The target was the UPF0178 protein EJA10_20955 from Bacillaceae.

Target sequence: MNKQTLFVDADSCPVIKEIVEIASKFSIEAVFVASYAHMKNDLQGQNWVFVDSHKEAVDLYLMNHVKKGDFAVTQDIGLASTLLAKGVYAISPRGTLFEEKGIGTALELRHLSAKARRQGFYGKGPKAFTEKDRAKFIKELSMLLSNFKTCSRNHN

Starting minibinder sequence: SKEERRKEFRRLLARMEHYQNKGIESKEREGGEQNKKEIEEERKAFSEHKARLIKFFEEELAAQ

Structure prediction before any mutation:
């Protein structure tokens, strides 16, 4: 039986509660990875791994522990793109499933948004995390994990 | 501009190679025959993935 794990970049992740609920619903083990700088008092009975607060420590933990067929929640396009090469299904906290064909477009949209903000066309800072974003994440993660049940049959 | 898009894409590729190299380095330190086989498979998968990303990027750039 192939066991798949849902790895979560939990530093500043706005959907931890939703991930806990969805992972439970689909009986998928979740591993929440965070730096000690973001250590939480309430772990909600979940599997948390804390790493050093230096640059990339969370990202490197994910890279070193994911296996083909695992799932990852991350907002980092560079990490997500690399995880795809390992056969990992990567989704953002805003509900975007990372795919090879879509990486260039996602990269450009991020670049254009940042450029427009520097030029003053939009308001200050990154777009706030909305209830629309949360609903999209719930829907997309649930759909992704539902496909896992369909696709995880053993060979006869 | 197309030049800015190419620059951002090259940065993405460099960041991906950085992560791949760190992952390979970790497995090499662990050693063993299973790790050697996994490293070879991972290098091949990464190379094929990178080639597909470049192809898709060039197609998107040409389409503007």
């Amino acid at each position: 039986m192939n066991k798949q794990t849902l790895f979560v970049d939990a530093d500043s992740c706005p959907v931890i509660k939703e991930i806990v609920e969805i992972a439970s619903k689909f009986s998928i083990e979740a591993v929440f990875v965070a730096s000690y700088a973001h250590m939480k008092n309430d772990l909600q009975g979940q599997n948390w791994v804390f790493v050093d607060s230096h640059k990339e420590a969370v990202d490197l933990y994910l890279m070193n522990h994911v296996k083909k067929g695992d799932f990852a929640v991350t907002q980092d396009i560079g990490l997500a793109s690399t995880l795809l090469a390992k056969g990992v299904y990567a989704i953002s906290p805003r509900g975007t499933l990372f795919e090879e064909k879509g990486i260039g477009t996602a990269l450009e949209l991020r670049h254009l948004s940042a450029k427009a903000r520097r030029q003053g066309f939009y308001g200050k800072g990154p777009k706030a995390f909305t209830e629309k974003d949360r609903a999209k994440f719930i829907k997309e993660l649930s759909m992704l994990l539902s496909n896992f049940k369909t696709c995880s049959r053993n060979h006869n | 501009s197309k030049e800015e898009r190419r620059k951002e894409f090259r940065r993405l590729l460099a960041r991906m190679e950085h992560y791949q190299n760190k992952g390979i380095e970790s497995k090499e330190r662990e050693g063993g025959e299973q790790n050697k086989k996994e490293i070879e498979e991972e290098r091949k998968a990464f190379s094929e993935h990178k080639a597909r990303l470049i192809k898709f990027f060039e197609e998107e750039l040409a389409a503007q």

All structures and outcomes were computed, and none was measured experimentally.

The first mutant, Y19R in helix 1 of the binder, scored far below its parent, the starting design. The tyrosine had hydrogen-bonded to target D59 and lain against D59, L60, M63, G78, L79 and T82. The mutant could not be placed reliably, but a flexible, charged arginine was probably a poor substitute for a ring among these largely nonpolar neighbours.

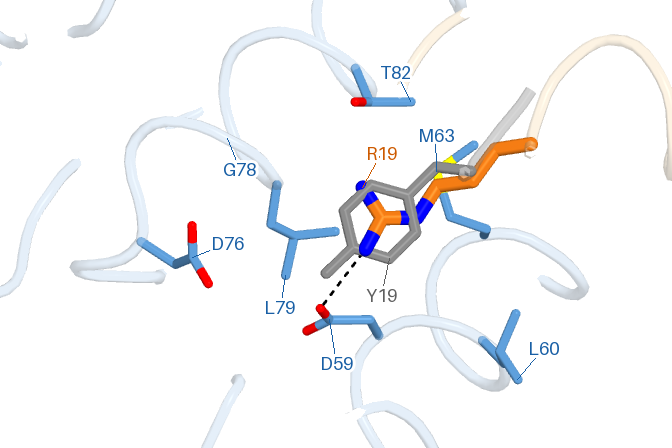
Y19R, with the old side chain in gray, the new one in orange, and target residues including D59, M63 and L79 in blue. In every panel, a dashed line is a polar contact in that particular model; the discussion ignores those that don't recur across predictions.

F9A, also in helix 1, scored far below the parent. The phenylalanine had only grazed target L107, which did not explain so large a loss, and the mutant gave no dependable complex. The ring may have supported the binder's own fold.

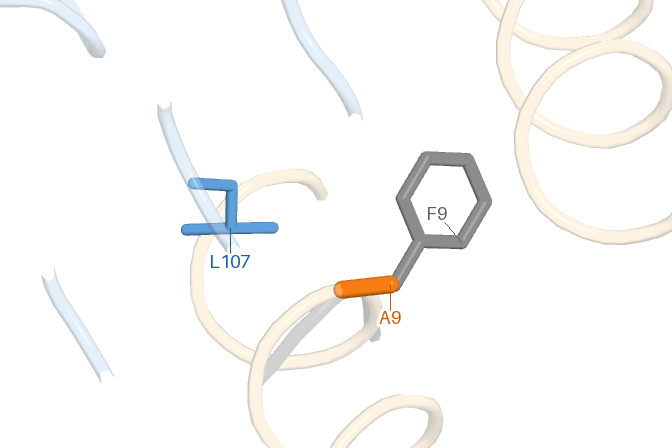
F9A beside target L107.

In helix 2, R52Y dropped the score far below that of the parent. The arginine had rested against target E100 and formed a salt bridge with it. The mutant's placement was uncertain, but a neutral tyrosine could not have preserved that charge pairing, a likely cause of the loss.

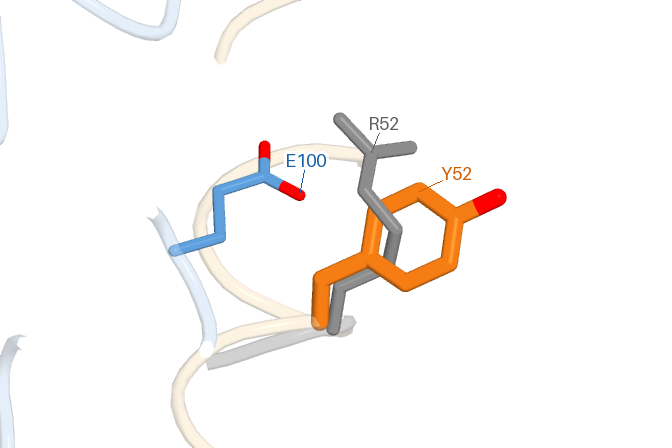
R52Y laid onto the parent's pose, with target E100.

The H49S mutant scored below the parent. From helix 2, the histidine had hydrogen-bonded to target E100 and the backbone of S81 while contacting L84, A85 and E100. Serine retained only the A85 contact and, although polar, appeared too short to reach either hydrogen-bond partner.

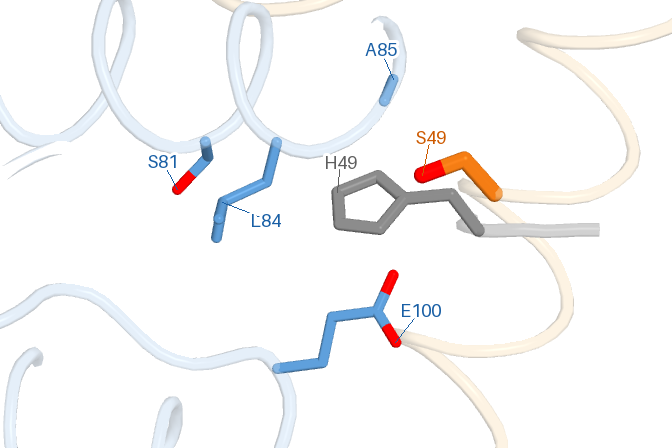
H49S with target S81, L84, A85 and E100.

Y19A also scored below the parent. No trustworthy pose emerged, but alanine lacked both the hydroxyl that had met target D59 and the ring that had covered the adjoining surface. Together with Y19R, this suggested that tyrosine supplied a fit that neither a small side chain nor a long, charged one could reproduce.

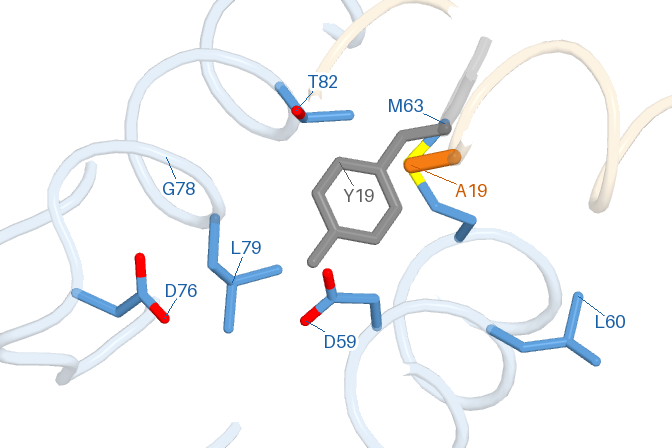
Y19A among target residues including D59, L60, M63 and L79.

With E4G, near the start of helix 1, the score stayed about level, and the parent was retained. The glutamate had only brushed target H111 and K115, and glycine remained marginally in touch with H111. A hydrogen bond between binder E60 and target T105 also disappeared, without evident cost.

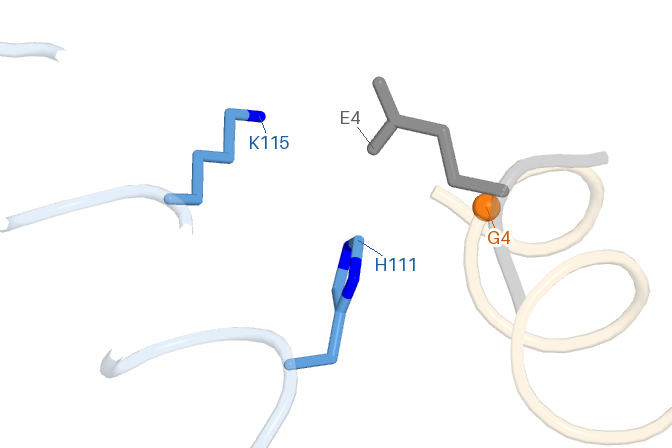
E4G near target H111 and K115.

M16A, in the middle of helix 1, scored below the parent. Methionine had pressed against target S81, whereas alanine contacted the adjacent T82. A lone methyl group presumably filled less of the space between the two proteins.

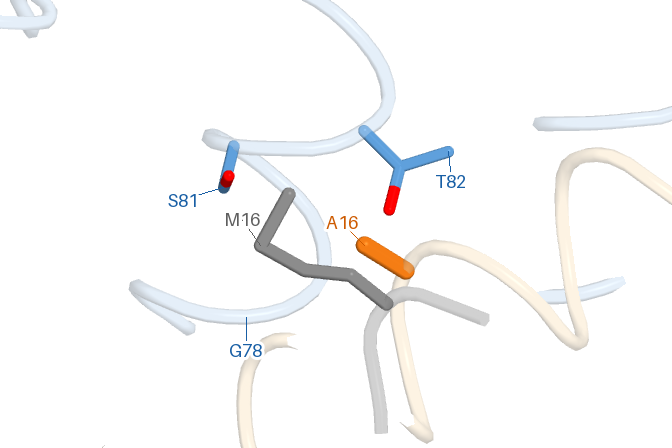
M16A with target G78, S81 and T82.

One helical turn earlier, L12N gave a score far below the parent's. Leucine had nestled against target I77 and L107, and the mutant had no reliably predicted arrangement. Burying an amide against these hydrophobic side chains would probably cost it its hydrogen bonds to water without offering replacements.

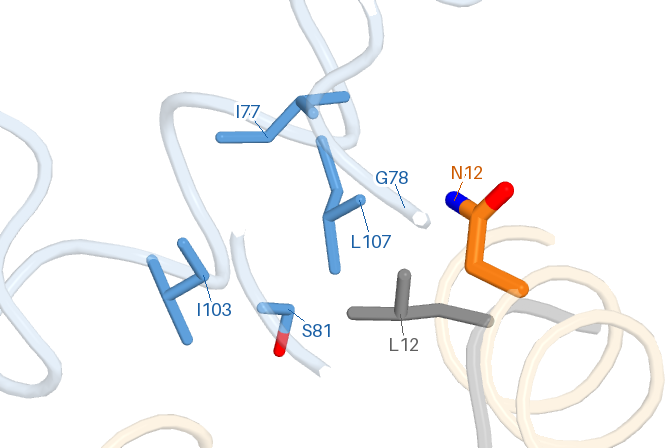
L12N with target residues including I77, I103 and L107.

Q20L scored on a par with the parent and was not carried forward. This helix 1 glutamine had skimmed target M63 and T82, and leucine skimmed only T82. The added hydrophobic surface apparently had little to engage.

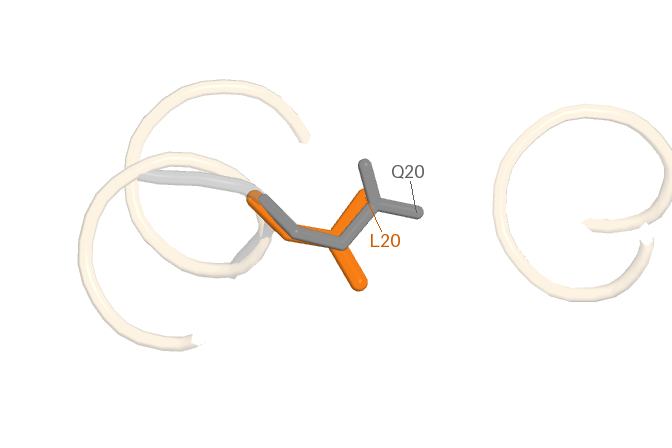
Q20L, with no target residue close enough to be drawn.

S26Y, toward the end of helix 1, scored above the parent. Serine had scarcely reached target N64, whereas tyrosine lay against it, plausibly extending the edge of the interface. This mutant became the parent.

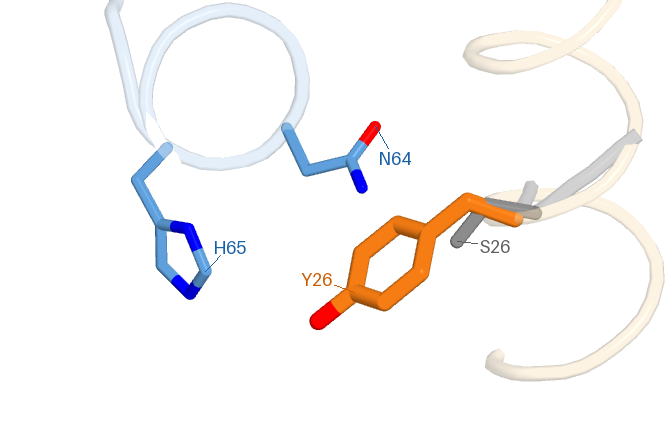
S26Y beside target N64 and H65.

F57Y in helix 2 left the score essentially unchanged and was not kept. Phenylalanine had sat against target G104, a contact that became marginal with tyrosine. The extra hydroxyl found no hydrogen-bond partner on the target.

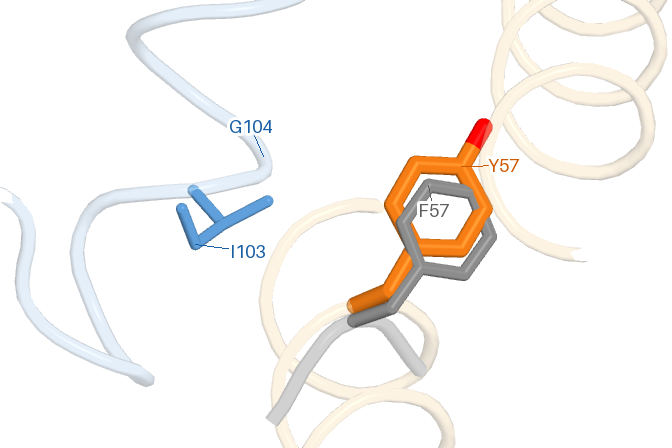
F57Y with target I103 and G104.

The M16W mutant scored far below the parent. Methionine had contacted target S81, and no credible complex was obtained with tryptophan, whose rigid indole may have been too bulky. Since alanine had also lowered the score, the site seemed to suit a flexible side chain of intermediate size.

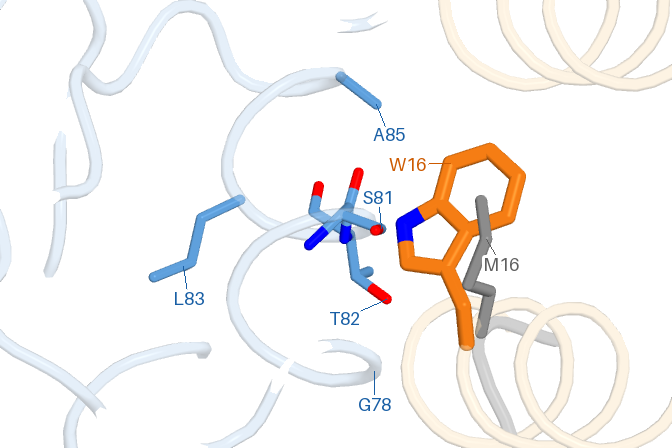
M16W laid onto the parent's pose, with target residues including S81, T82 and A85.

R15M in helix 1 scored about the same as the parent, which was retained. The salt bridge from arginine to target D76 gave way to a contact between methionine and target G78. Either the new packing offset the lost charge pair, or that pair had contributed little.

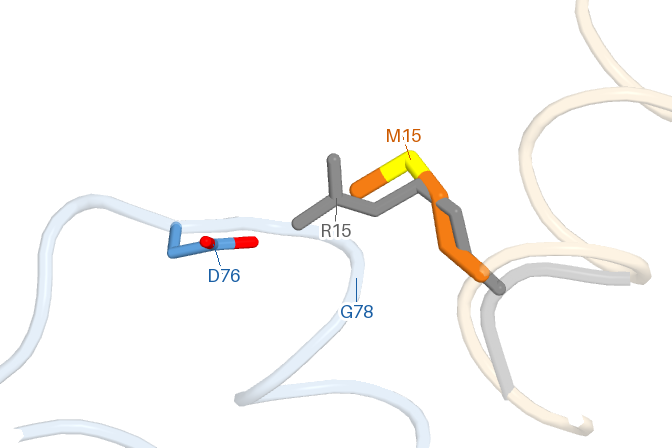
R15M near target D76 and G78.

L12I brought the score below that of the parent. Leucine had contacted target I77, I103 and L107; isoleucine kept I77 and met G78, but lost the other two. New interactions elsewhere, a hydrogen bond from binder E4 to target H111 and a salt bridge from binder E8 to target R110, did not compensate. Read alongside L12N, this implied that shape mattered as well as hydrophobicity, since isoleucine branches closer to the backbone.

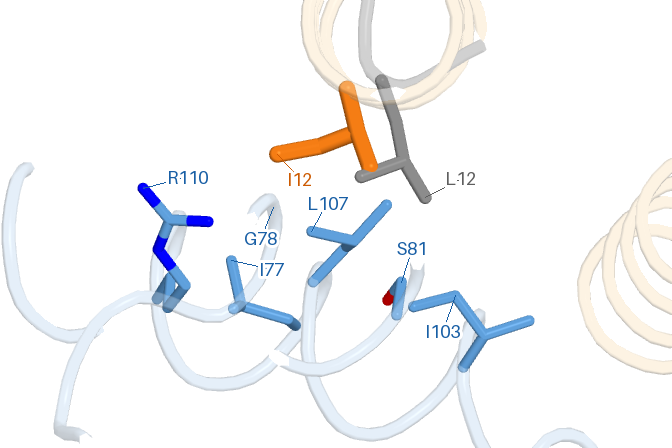
L12I with target residues including I77, G78, I103 and L107.

Near the end of helix 2, E60F scored above the parent. Glutamate had hydrogen-bonded to the target backbone from G102 to T105, whereas phenylalanine lay across target G104, T105 and E108. Binder F46 also gained contact with target A85, and binder F57 with target L107. Burying a ring may have been worth more than hydrogen bonds that water could equally supply, and removing a negative charge near target E108 may have helped. The edit joined S26Y in the parent.

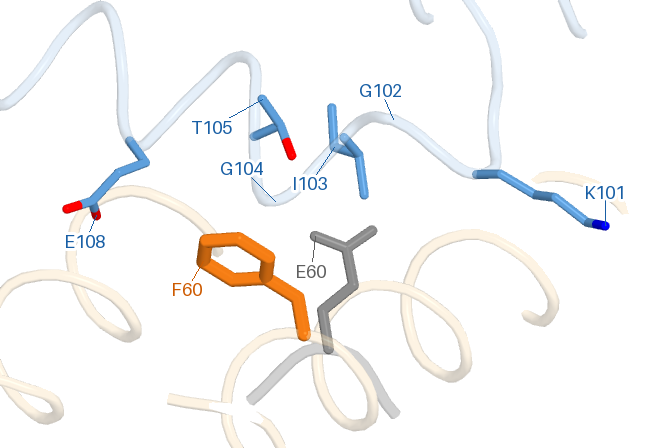
E60F beside target K101 through T105 and E108.

G23H in helix 1 raised the score above the parent's and was carried forward. Glycine had made only glancing contact with target N64. Histidine fitted against target M63, N64 and K86, hydrogen-bonding to the M63 backbone and to the other two residues. Elsewhere, binder M16 gained contact with target T82, binder K27 no longer lay near the like-charged target K86, and binder F46 lost its contact with target A85. The imidazole probably helped by filling a vacant space while satisfying polar neighbours.

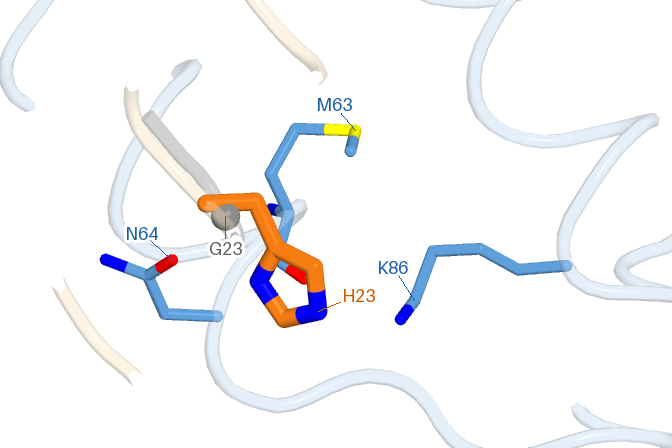
G23H with target M63, N64 and K86.

Y19R, repeated on the parent containing G23H, S26Y and E60F, scored below it. Arginine formed salt bridges with target D59 and D76 in place of the tyrosine's hydrogen bonds and still touched L79, but gave up L60, M63, G78 and T82. Binder E8 gained a hydrogen bond to target H111. Charge pairing apparently could not replace the ring's broad coverage. The penalty was smaller than in the starting design, perhaps because the accumulated edits steadied the complex.

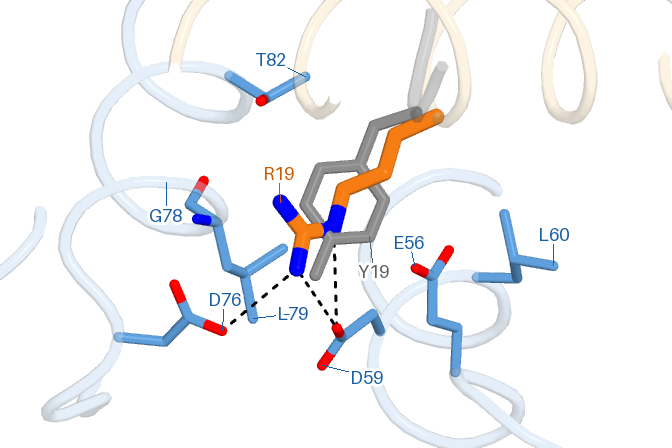
Y19R with target residues including D59, L60, D76 and L79.

Y26N scored roughly level with the parent and was not adopted. Asparagine maintained the tyrosine's contact with target N64, suggesting that reaching this residue mattered more than having a ring. Binder R15 lost its salt bridge to target E56, and binder Y19 and H23 lost packing against target L60 and N64, respectively, with no clear effect.

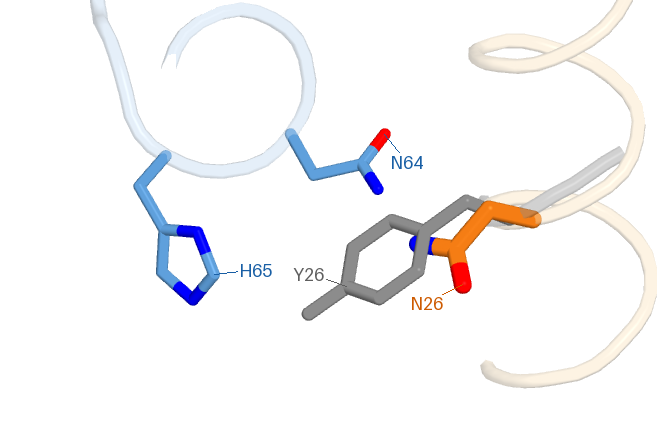
Y26N beside target N64 and H65.

The best design overall combined G23H, S26Y and E60F. It scored far above the starting design, and its interface was predicted with confidence.

Final sequence: SKEERRKEFRRLLARMEHYQNKHIEYKEREGGEQNKKEIEEERKAFSEHKARLIKFFEEFLAAQ

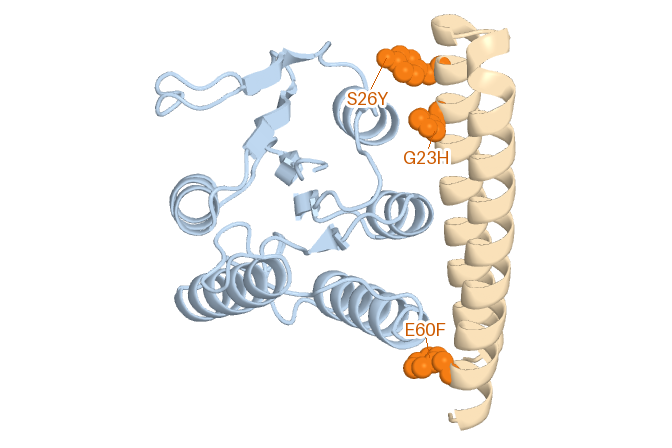
The final complex, with the target in pale blue, the binder in pale orange, and the side chains introduced by G23H, S26Y and E60F as orange spheres.

Taken together, the predictions favored a closely fitted hydrophobic centre flanked by polar contacts. On binder helix 1, this meant leucine at position 12 against target I77, I103 and L107, methionine at 16 against target S81 and T82, and tyrosine at 19 covering target L60, M63 and L79 while hydrogen-bonding to D59 and D76. Histidine at 23 and a side chain at 26 long enough to reach target N64 extended this surface, and phenylalanine at 9 mattered for less evident reasons. On helix 2, the predictions favored histidine at 49 and arginine at 52 around target E100, and phenylalanine at 60 over target G104, T105 and E108. Binder positions 4, 15, 20 and 57 tolerated the one substitution tried at each. The changes predicted to be worth avoiding were polarity or altered branching at 12, excess bulk at 16, shortened side chains at 9, 16, 19 or 49, a charge in place of the ring at 19, and a ring in place of the charge at 52.